A binder at this site had to hold a helical segment in which greasy leucine, valine and proline side chains lay beside positively charged arginines, so that nonpolar and polar chemistry met within a small area. The target was a polyhydroxyalkanoic acid system family protein from a Deltaproteobacteria bacterium, and the binder was a nanobody.

Target sequence: MPLIQLQRLHRLPVAEVRGRLERAARNAQQRHRLSWHWQGNALEVMPPPGVARGARGRVVVGECDVRVEVDLPLVLRPARGMVETRLQRKLDDLLAAQPSQRTSP

Starting nanobody: QVQLQESGGGLEQPGGSLRLSCATSGVTSGIDVWGWYRQAPGKQRELVATFDTDGNTFYADFVEGRFTISRDNAKNTVYLQMNGLRPEDTAVYYCHALRYIRRTNTDLHYWGQGTQVTVSS

The predicted pose of the binder on its target:
Amino acid sequence: MPLIQLQRLHRLPVAEVRGRLERAARNAQQRHRLSWHWQGNALEVMPPPGVARGARGRVVVGECDVRVEVDLPLVLRPARGMVETRLQRKLDDLLAAQPSQRTSP
Amino acid sequence: QVQLQESGGGLEQPGGSLRLSCATSGVTSGIDVWGWYRQAPGKQRELVATFDTDGNTFYADFVEGRFTISRDNAKNTVYLQMNGLRPEDTAVYYCHALRYIRRTNTDLHYWGQGTQVTVSS
């Protein structure tokens, strides 16, 4: 069972949620050198070699929800509360952002 | 089951240095992570630094390279070297130990009594 588990409901198209998550992953890669890849509707996130080695992130995009699972290496377990709070905020902000404008006749 | 006792706090001037010590005793062989937290009056306790048994370290962003956590296994002592002290570093500093129980996926936390660090303005 992962150390941190979050779930949020959404009413967005899956493609929109995937796009938002991918932009967030690219930003995290630039800022923190995280690696990431999609496996189906799951975004897998791993840290660079170093102090966070062994951390694992997984974001599963459902039709009506997003589930986030995070494990932390031992050195970072004391930071669980801070990480969980930041993830909750980021997930809420990600899902609350306005959808991209649709093309309309 | 694990006993933690801090020492080395005190009053210092901005830019000064202090070395905090945490004497560890009791059943320490199961401890996975050693750390330091701090708590200023009216604020929540916050993580400062951690050190695991493989030698990995983590520092909070506000440390900005000024503090160093280390352990002397022969003396069973964890240290926090604090350089470049600022008035905002004023707080009670707590030694912390974490034991991870893999079977139940549970973290056990052990705390010292704290040592006051005061940096004059």

All structures and binding effects described here, however plausible, were computed rather than measured. Residues are numbered sequentially along each chain, without an antibody numbering scheme. Each variant was built on the best design so far, and its substitutions were kept only where stated.

## Variant 1: Y100L and H109D

The binder's Tyr100, in CDR3, lay against target Leu74 and Arg77, while His109 made no lasting contact. The predictions suggested that the pair may render the binder more potent than the starting design, and both substitutions were kept. Leu100 retained both partners, Asp109 stayed clear of the target, and binder Asn105 gained a backbone hydrogen bond to Arg77. Leucine may have fitted this nonpolar spot more neatly, although its effect was not isolated.

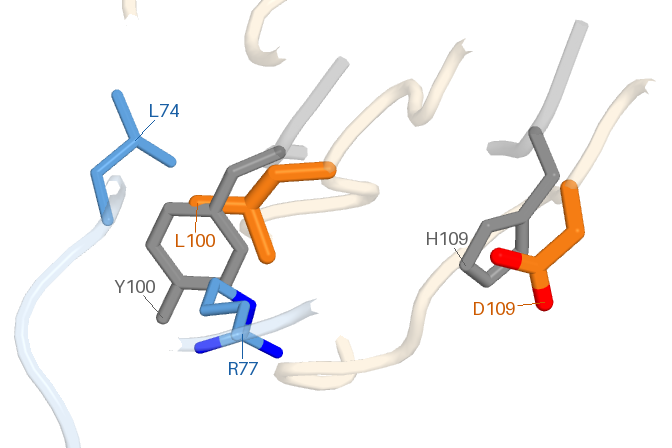
Y100L and H109D are shown near target Leu74 and Arg77, with old side chains gray, new ones orange and target residues blue. Throughout, dashed lines are the polar contacts of just the one model drawn; the text counts only contacts that most of the models share.

## Variant 2: L100D and T106N

Leu100 bridged target Leu74 and Arg77, and Thr106 only grazed Arg77. In silico, affinity declined sharply relative to the best design so far. Asp100 formed a salt bridge with Arg77 but left Leu74, and Asn106 made no stable contact. The ion pair apparently could not repay the lost nonpolar packing.

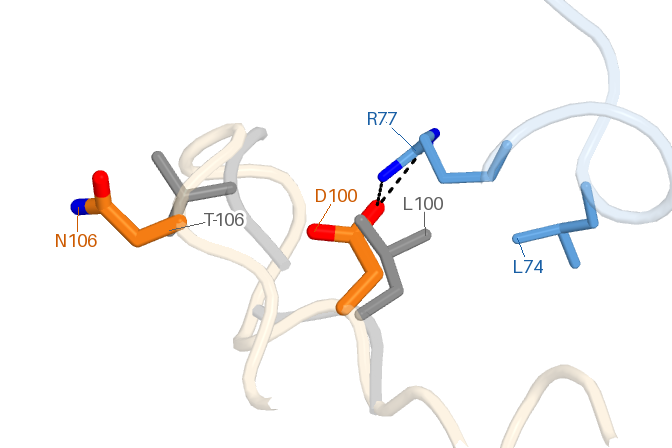
L100D and T106N are shown with target Leu74 and Arg77.

## Variant 3: T50V and D107W

Thr50, in CDR2, hydrogen-bonded to the backbone of target Val75 and rested on Pro78. Asp107, in CDR3, formed a salt bridge with target Arg77. By prediction, this variant probably bound far worse. No reliable binding arrangement emerged, so the loss of either polar interaction, or the bulk of tryptophan, could have been responsible.

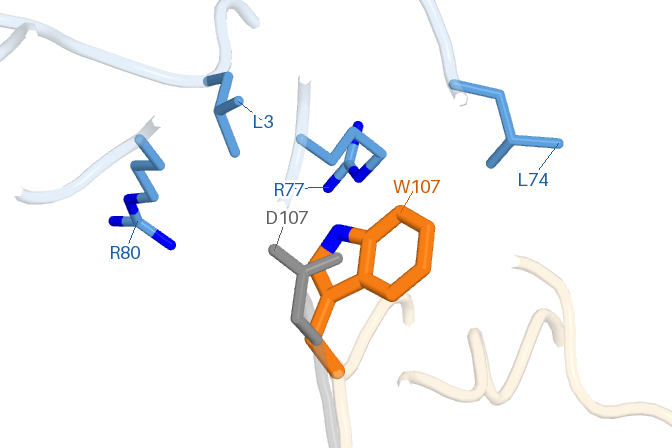
D107W is laid onto the earlier design's pose beside target Leu3, Leu74, Arg77 and Arg80.

## Variant 4: D32S and D107E

Asp32, in CDR1, touched target Leu74, and Asp107 paired with Arg77. The modelling indicated that these substitutions may leave the binder less potent. Ser32 still touched Leu74, and Glu107 paired with both target Arg77 and Arg80. However, binder Leu100 lost Leu74, and Asn105 lost hydrogen bonds to target Met1 and Arg77. The longer acid may have displaced CDR3.

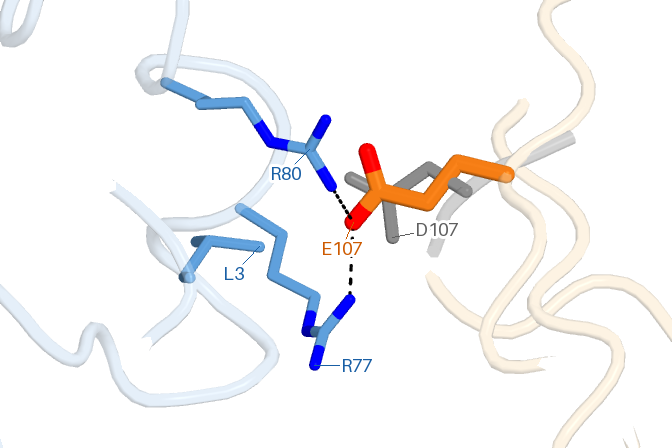
D107E is shown with target Leu3, Arg77 and Arg80.

## Variant 5: L98V and D107Y

Leu98, in CDR3, packed against target Arg77 and Pro78, close to the salt bridge made by Asp107. Computed affinity fell steeply, and the complex could not be modelled with confidence. Charge removal again looked a likely cause, though the shorter valine may have contributed.

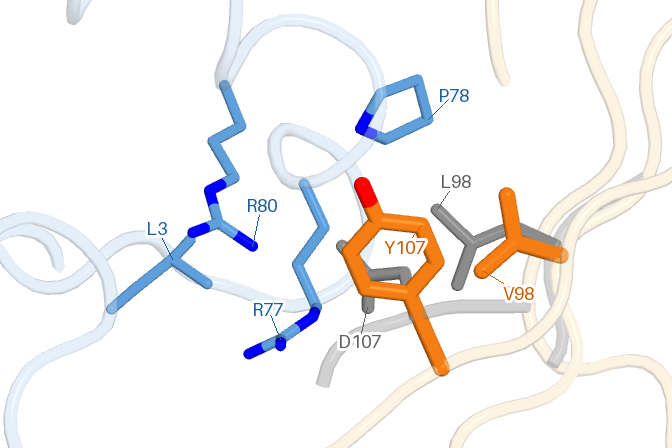
D107Y and L98V are overlaid on the earlier design's pose near target Leu3, Arg77, Pro78 and Arg80.

## Variant 6: D52A and L108I

Asp52, in CDR2, touched target Leu74 and Val75 and hydrogen-bonded to the Val75 backbone, whereas Leu108 had no steady partner. The variant was predicted to bind better and became the best design so far. Ala52 gave up the hydrogen bond but kept the packing, and Ile108 made no lasting contact. Binder Phe58 now reached target Val51, and Asn105 bonded to target Asp71. Removing a charge from a greasy surface plausibly helped, although Ile108 may have acted indirectly.

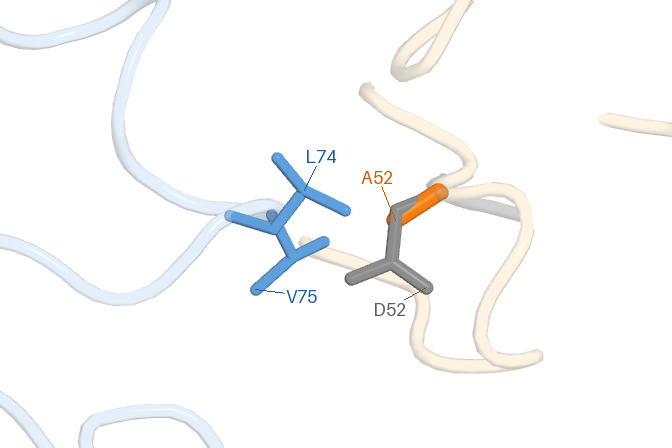
D52A is shown with target Leu74 and Val75.

## Variant 7: L100F and D107I

Leu100 and Asp107 both engaged target Arg77, and Leu100 also covered Leu74. In the calculations, the pair rendered the binder much less potent. With no dependable structure, the effect of a larger residue at 100 could not be separated from that of losing the acid.

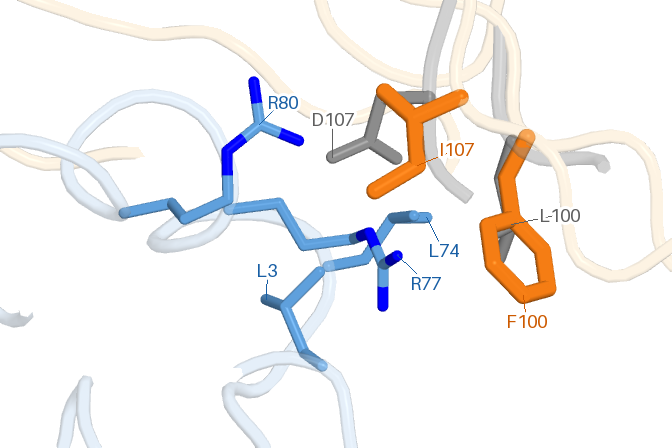
D107I and L100F are placed on the earlier design's pose with target Leu3, Leu74, Arg77 and Arg80.

## Variant 8: H96N and D107I

His96, in CDR3, rested on target Pro78, while Asp107 countered the charge of Arg77. In silico, affinity declined greatly. Asn96 lost Pro78, and Ile107 packed against target Leu3, Arg77 and Arg80. This nonpolar contact seemed a poor exchange for the salt bridge, though the loss at 96 may also have counted.

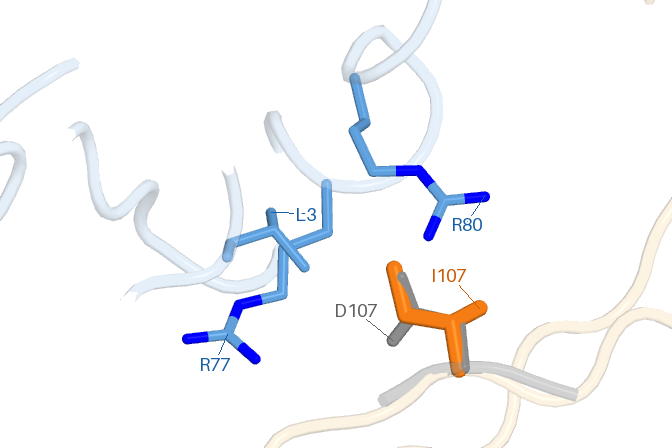
D107I is shown with target Leu3, Arg77 and Arg80.

## Variant 9: T50P and L100R

Thr50 bonded to the target's Val75 backbone and touched Pro78, and Leu100 spanned Leu74 and Arg77. The modelled variant probably bound about as well as the best design so far, which was retained. Pro50 packed on Val75 and Pro78 without the hydrogen bond, suggesting that this bond was dispensable. Arg100 kept both contacts despite the like charge of Arg77, perhaps because its long hydrocarbon stem stood in for leucine.

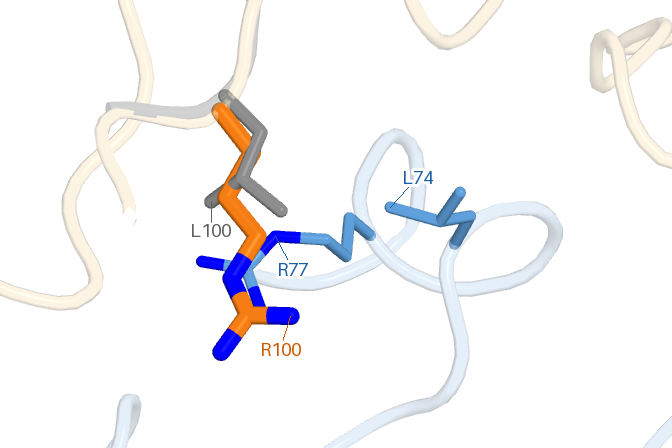
L100R is shown with target Leu74 and Arg77.

## Variant 10: T50N and N56Y

Thr50 and Asn56, both in CDR2, met target Val75, and Thr50 also touched Pro78. These substitutions were expected to make the binder less potent. Asn50 kept the backbone hydrogen bond but left Pro78, while Tyr56 held Val75 and reached target Arg53. Binder Val33 and Tyr37 also lost their hold on Pro78, so a loosened grip on the proline was a plausible cause.

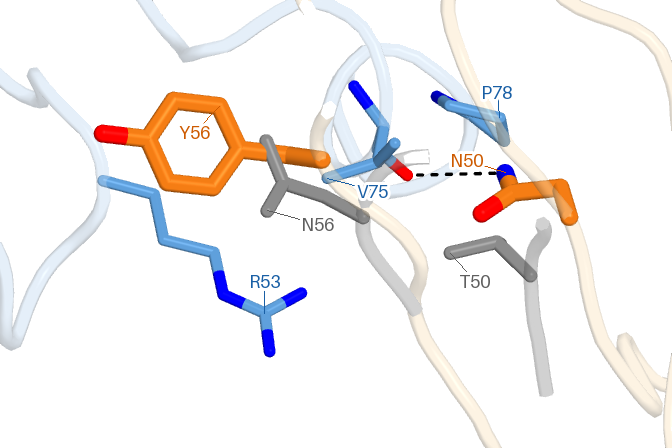
N56Y and T50N are shown with target Arg53, Val75 and Pro78.

## Variant 11: T53F and L100N

The binder's Thr53, in CDR2, only brushed target Leu74, which Leu100 touched along with Arg77. Predicted affinity declined. Phe53 packed on Leu74, but binder Ala52 lost that contact, and Asn100 no longer reached Arg77. The small polar amide may have covered this site less well than leucine.

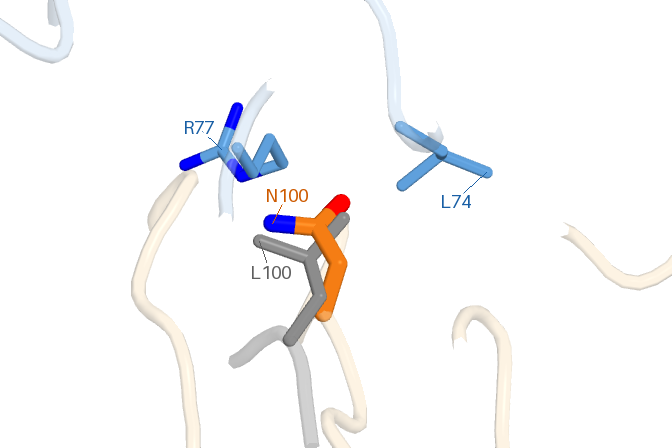
L100N is shown with target Leu74 and Arg77.

## Variant 12: H96F and D107S

His96 lay on target Pro78, and Asp107 paired with Arg77. According to the model, the variant probably bound much worse. Phe96 preserved the proline contact, but Ser107 had no steady partner and binder Leu100 slipped off target Leu74. The missing salt bridge was the likelier explanation.

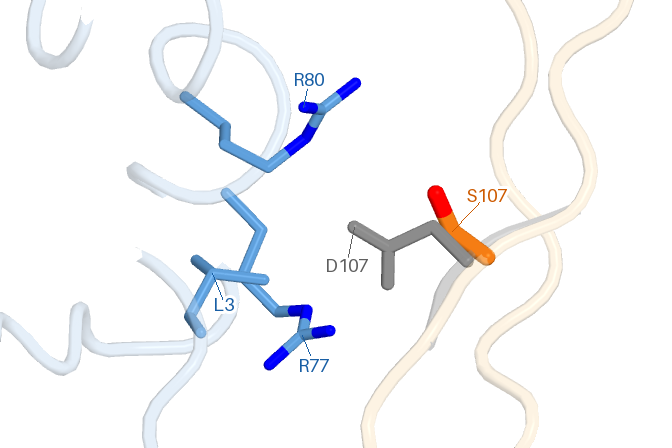
D107S is shown with target Leu3, Arg77 and Arg80.

## Variant 13: L100Q and T106W

Leu100 packed on target Leu74 and Arg77, while Thr106 scarcely met Arg77. The computation suggested that the pair may lower the binder's potency. Gln100 kept only Arg77, and Trp106 merely skimmed target Arg77 and Arg80. Binder Asn105 traded bonds to target Asp71 and Arg77 for others to Pro2 and Arg80. Both this rearrangement and the lost Leu74 contact may have been costly.

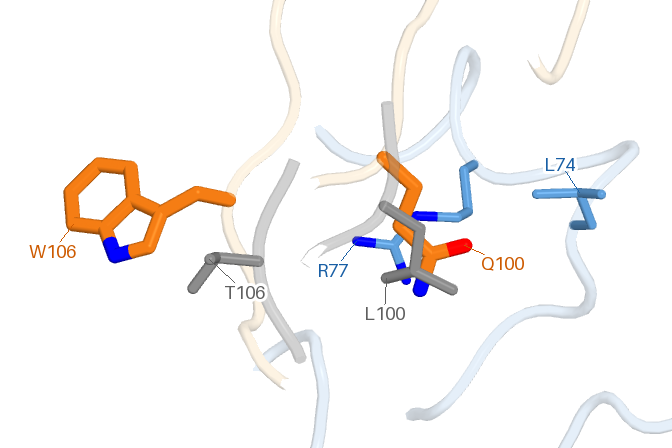
L100Q and T106W are shown with target Leu74 and Arg77.

## Variant 14: D54Y and L100S

Asp54, in CDR2, lay at the fringe of target Leu74, while Leu100 contacted both Leu74 and Arg77. In silico, affinity dropped markedly. Tyr54 found no stable partner, Ser100 hardly reached either target residue, and binder Ala52 and Asn105 lost contacts. Serine was probably too small to fill leucine's place.

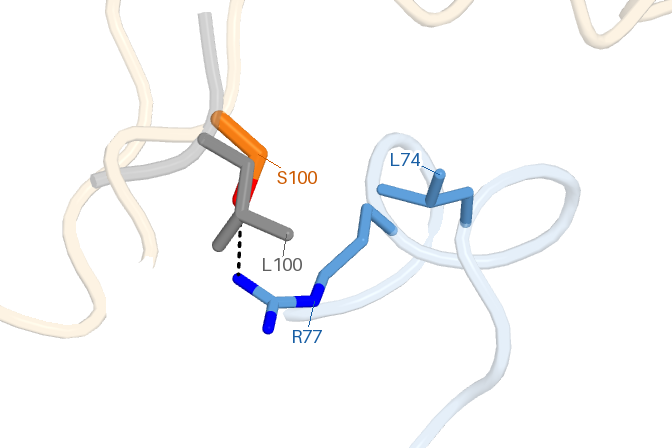
L100S is shown with target Leu74 and Arg77.

## Variant 15: L100F and D107E

Leu100 lay across target Leu74 and Arg77, and Asp107 supplied the countercharge to Arg77. The variant was predicted to bind far worse. Glu107 again paired with target Arg77 and Arg80, but Phe100 missed Leu74, and binder Asn105 lost its bonds to target Asp71 and Arg77. Preserving charge and hydrophobicity appeared insufficient when the shapes changed.

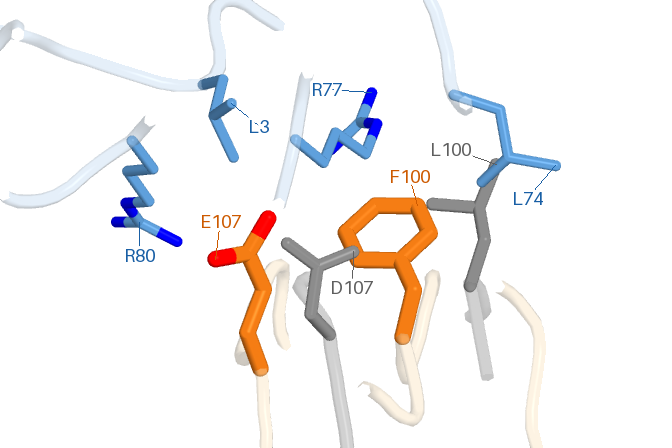
D107E and L100F are shown with target Leu3, Leu74, Arg77 and Arg80.

## Variant 16: N56T and N105G

Asn56 touched target Val75, and Asn105, in CDR3, hydrogen-bonded to target Asp71, Arg77 and the Met1 backbone. By prediction, the substitutions may render the binder less potent. Thr56 kept Val75, whereas Gly105 retained only a backbone bond to Arg77. Loss of the amide's network was the more likely cause.

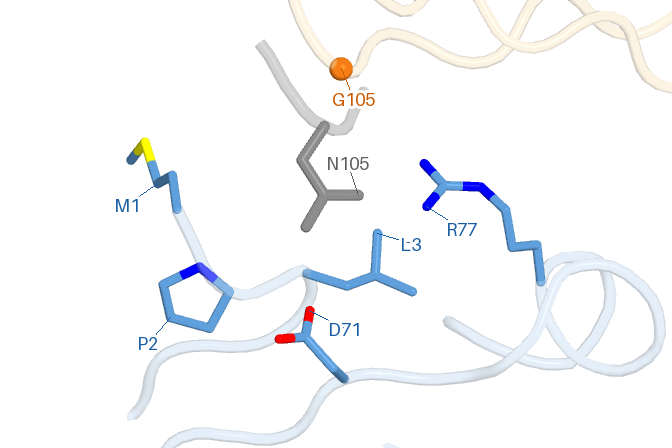
N105G is shown with target Met1, Pro2, Leu3, Asp71 and Arg77.

## What the target asked of a binder

The best design overall was variant 6, carrying Y100L, H109D, D52A and L108I. It was predicted to bind far better than the starting nanobody, with moderate confidence in the modelled interface.

Final nanobody: QVQLQESGGGLEQPGGSLRLSCATSGVTSGIDVWGWYRQAPGKQRELVATFATDGNTFYADFVEGRFTISRDNAKNTVYLQMNGLRPEDTAVYYCHALRLIRRTNTDIDYWGQGTQVTVSS

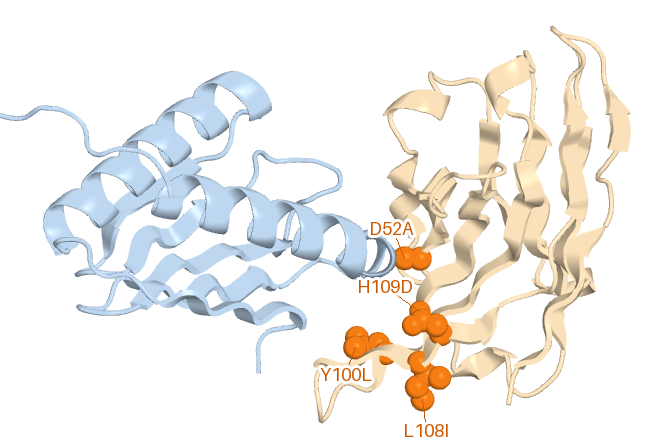
The final complex is shown with the target pale blue, the binder pale orange and side chains that differ from the start as orange spheres.

The predictions favored close nonpolar cover of the target's Leu74, Val75 and Pro78, with precise polar contacts around Arg77. On the binder, this meant a small, uncharged residue at 52 and a side chain at 100 able to span Leu74 and Arg77, with leucine preferred and arginine apparently tolerated. Binder Val33, Tyr37, Leu47, Thr50, His96 and Leu98 enclosed Pro78, and at 50 this packing seemed to matter more than the hydrogen bond. The polar anchors were a short acid at 107 and a hydrogen-bonding amide at 105.

The predictions disfavored every variant that replaced Asp107, even with glutamate, as well as those with aspartate, serine or an amide at 100, or glycine at 105. Because substitutions always came in pairs, these preferences remained inferences, firmest where the same pattern recurred with different partners.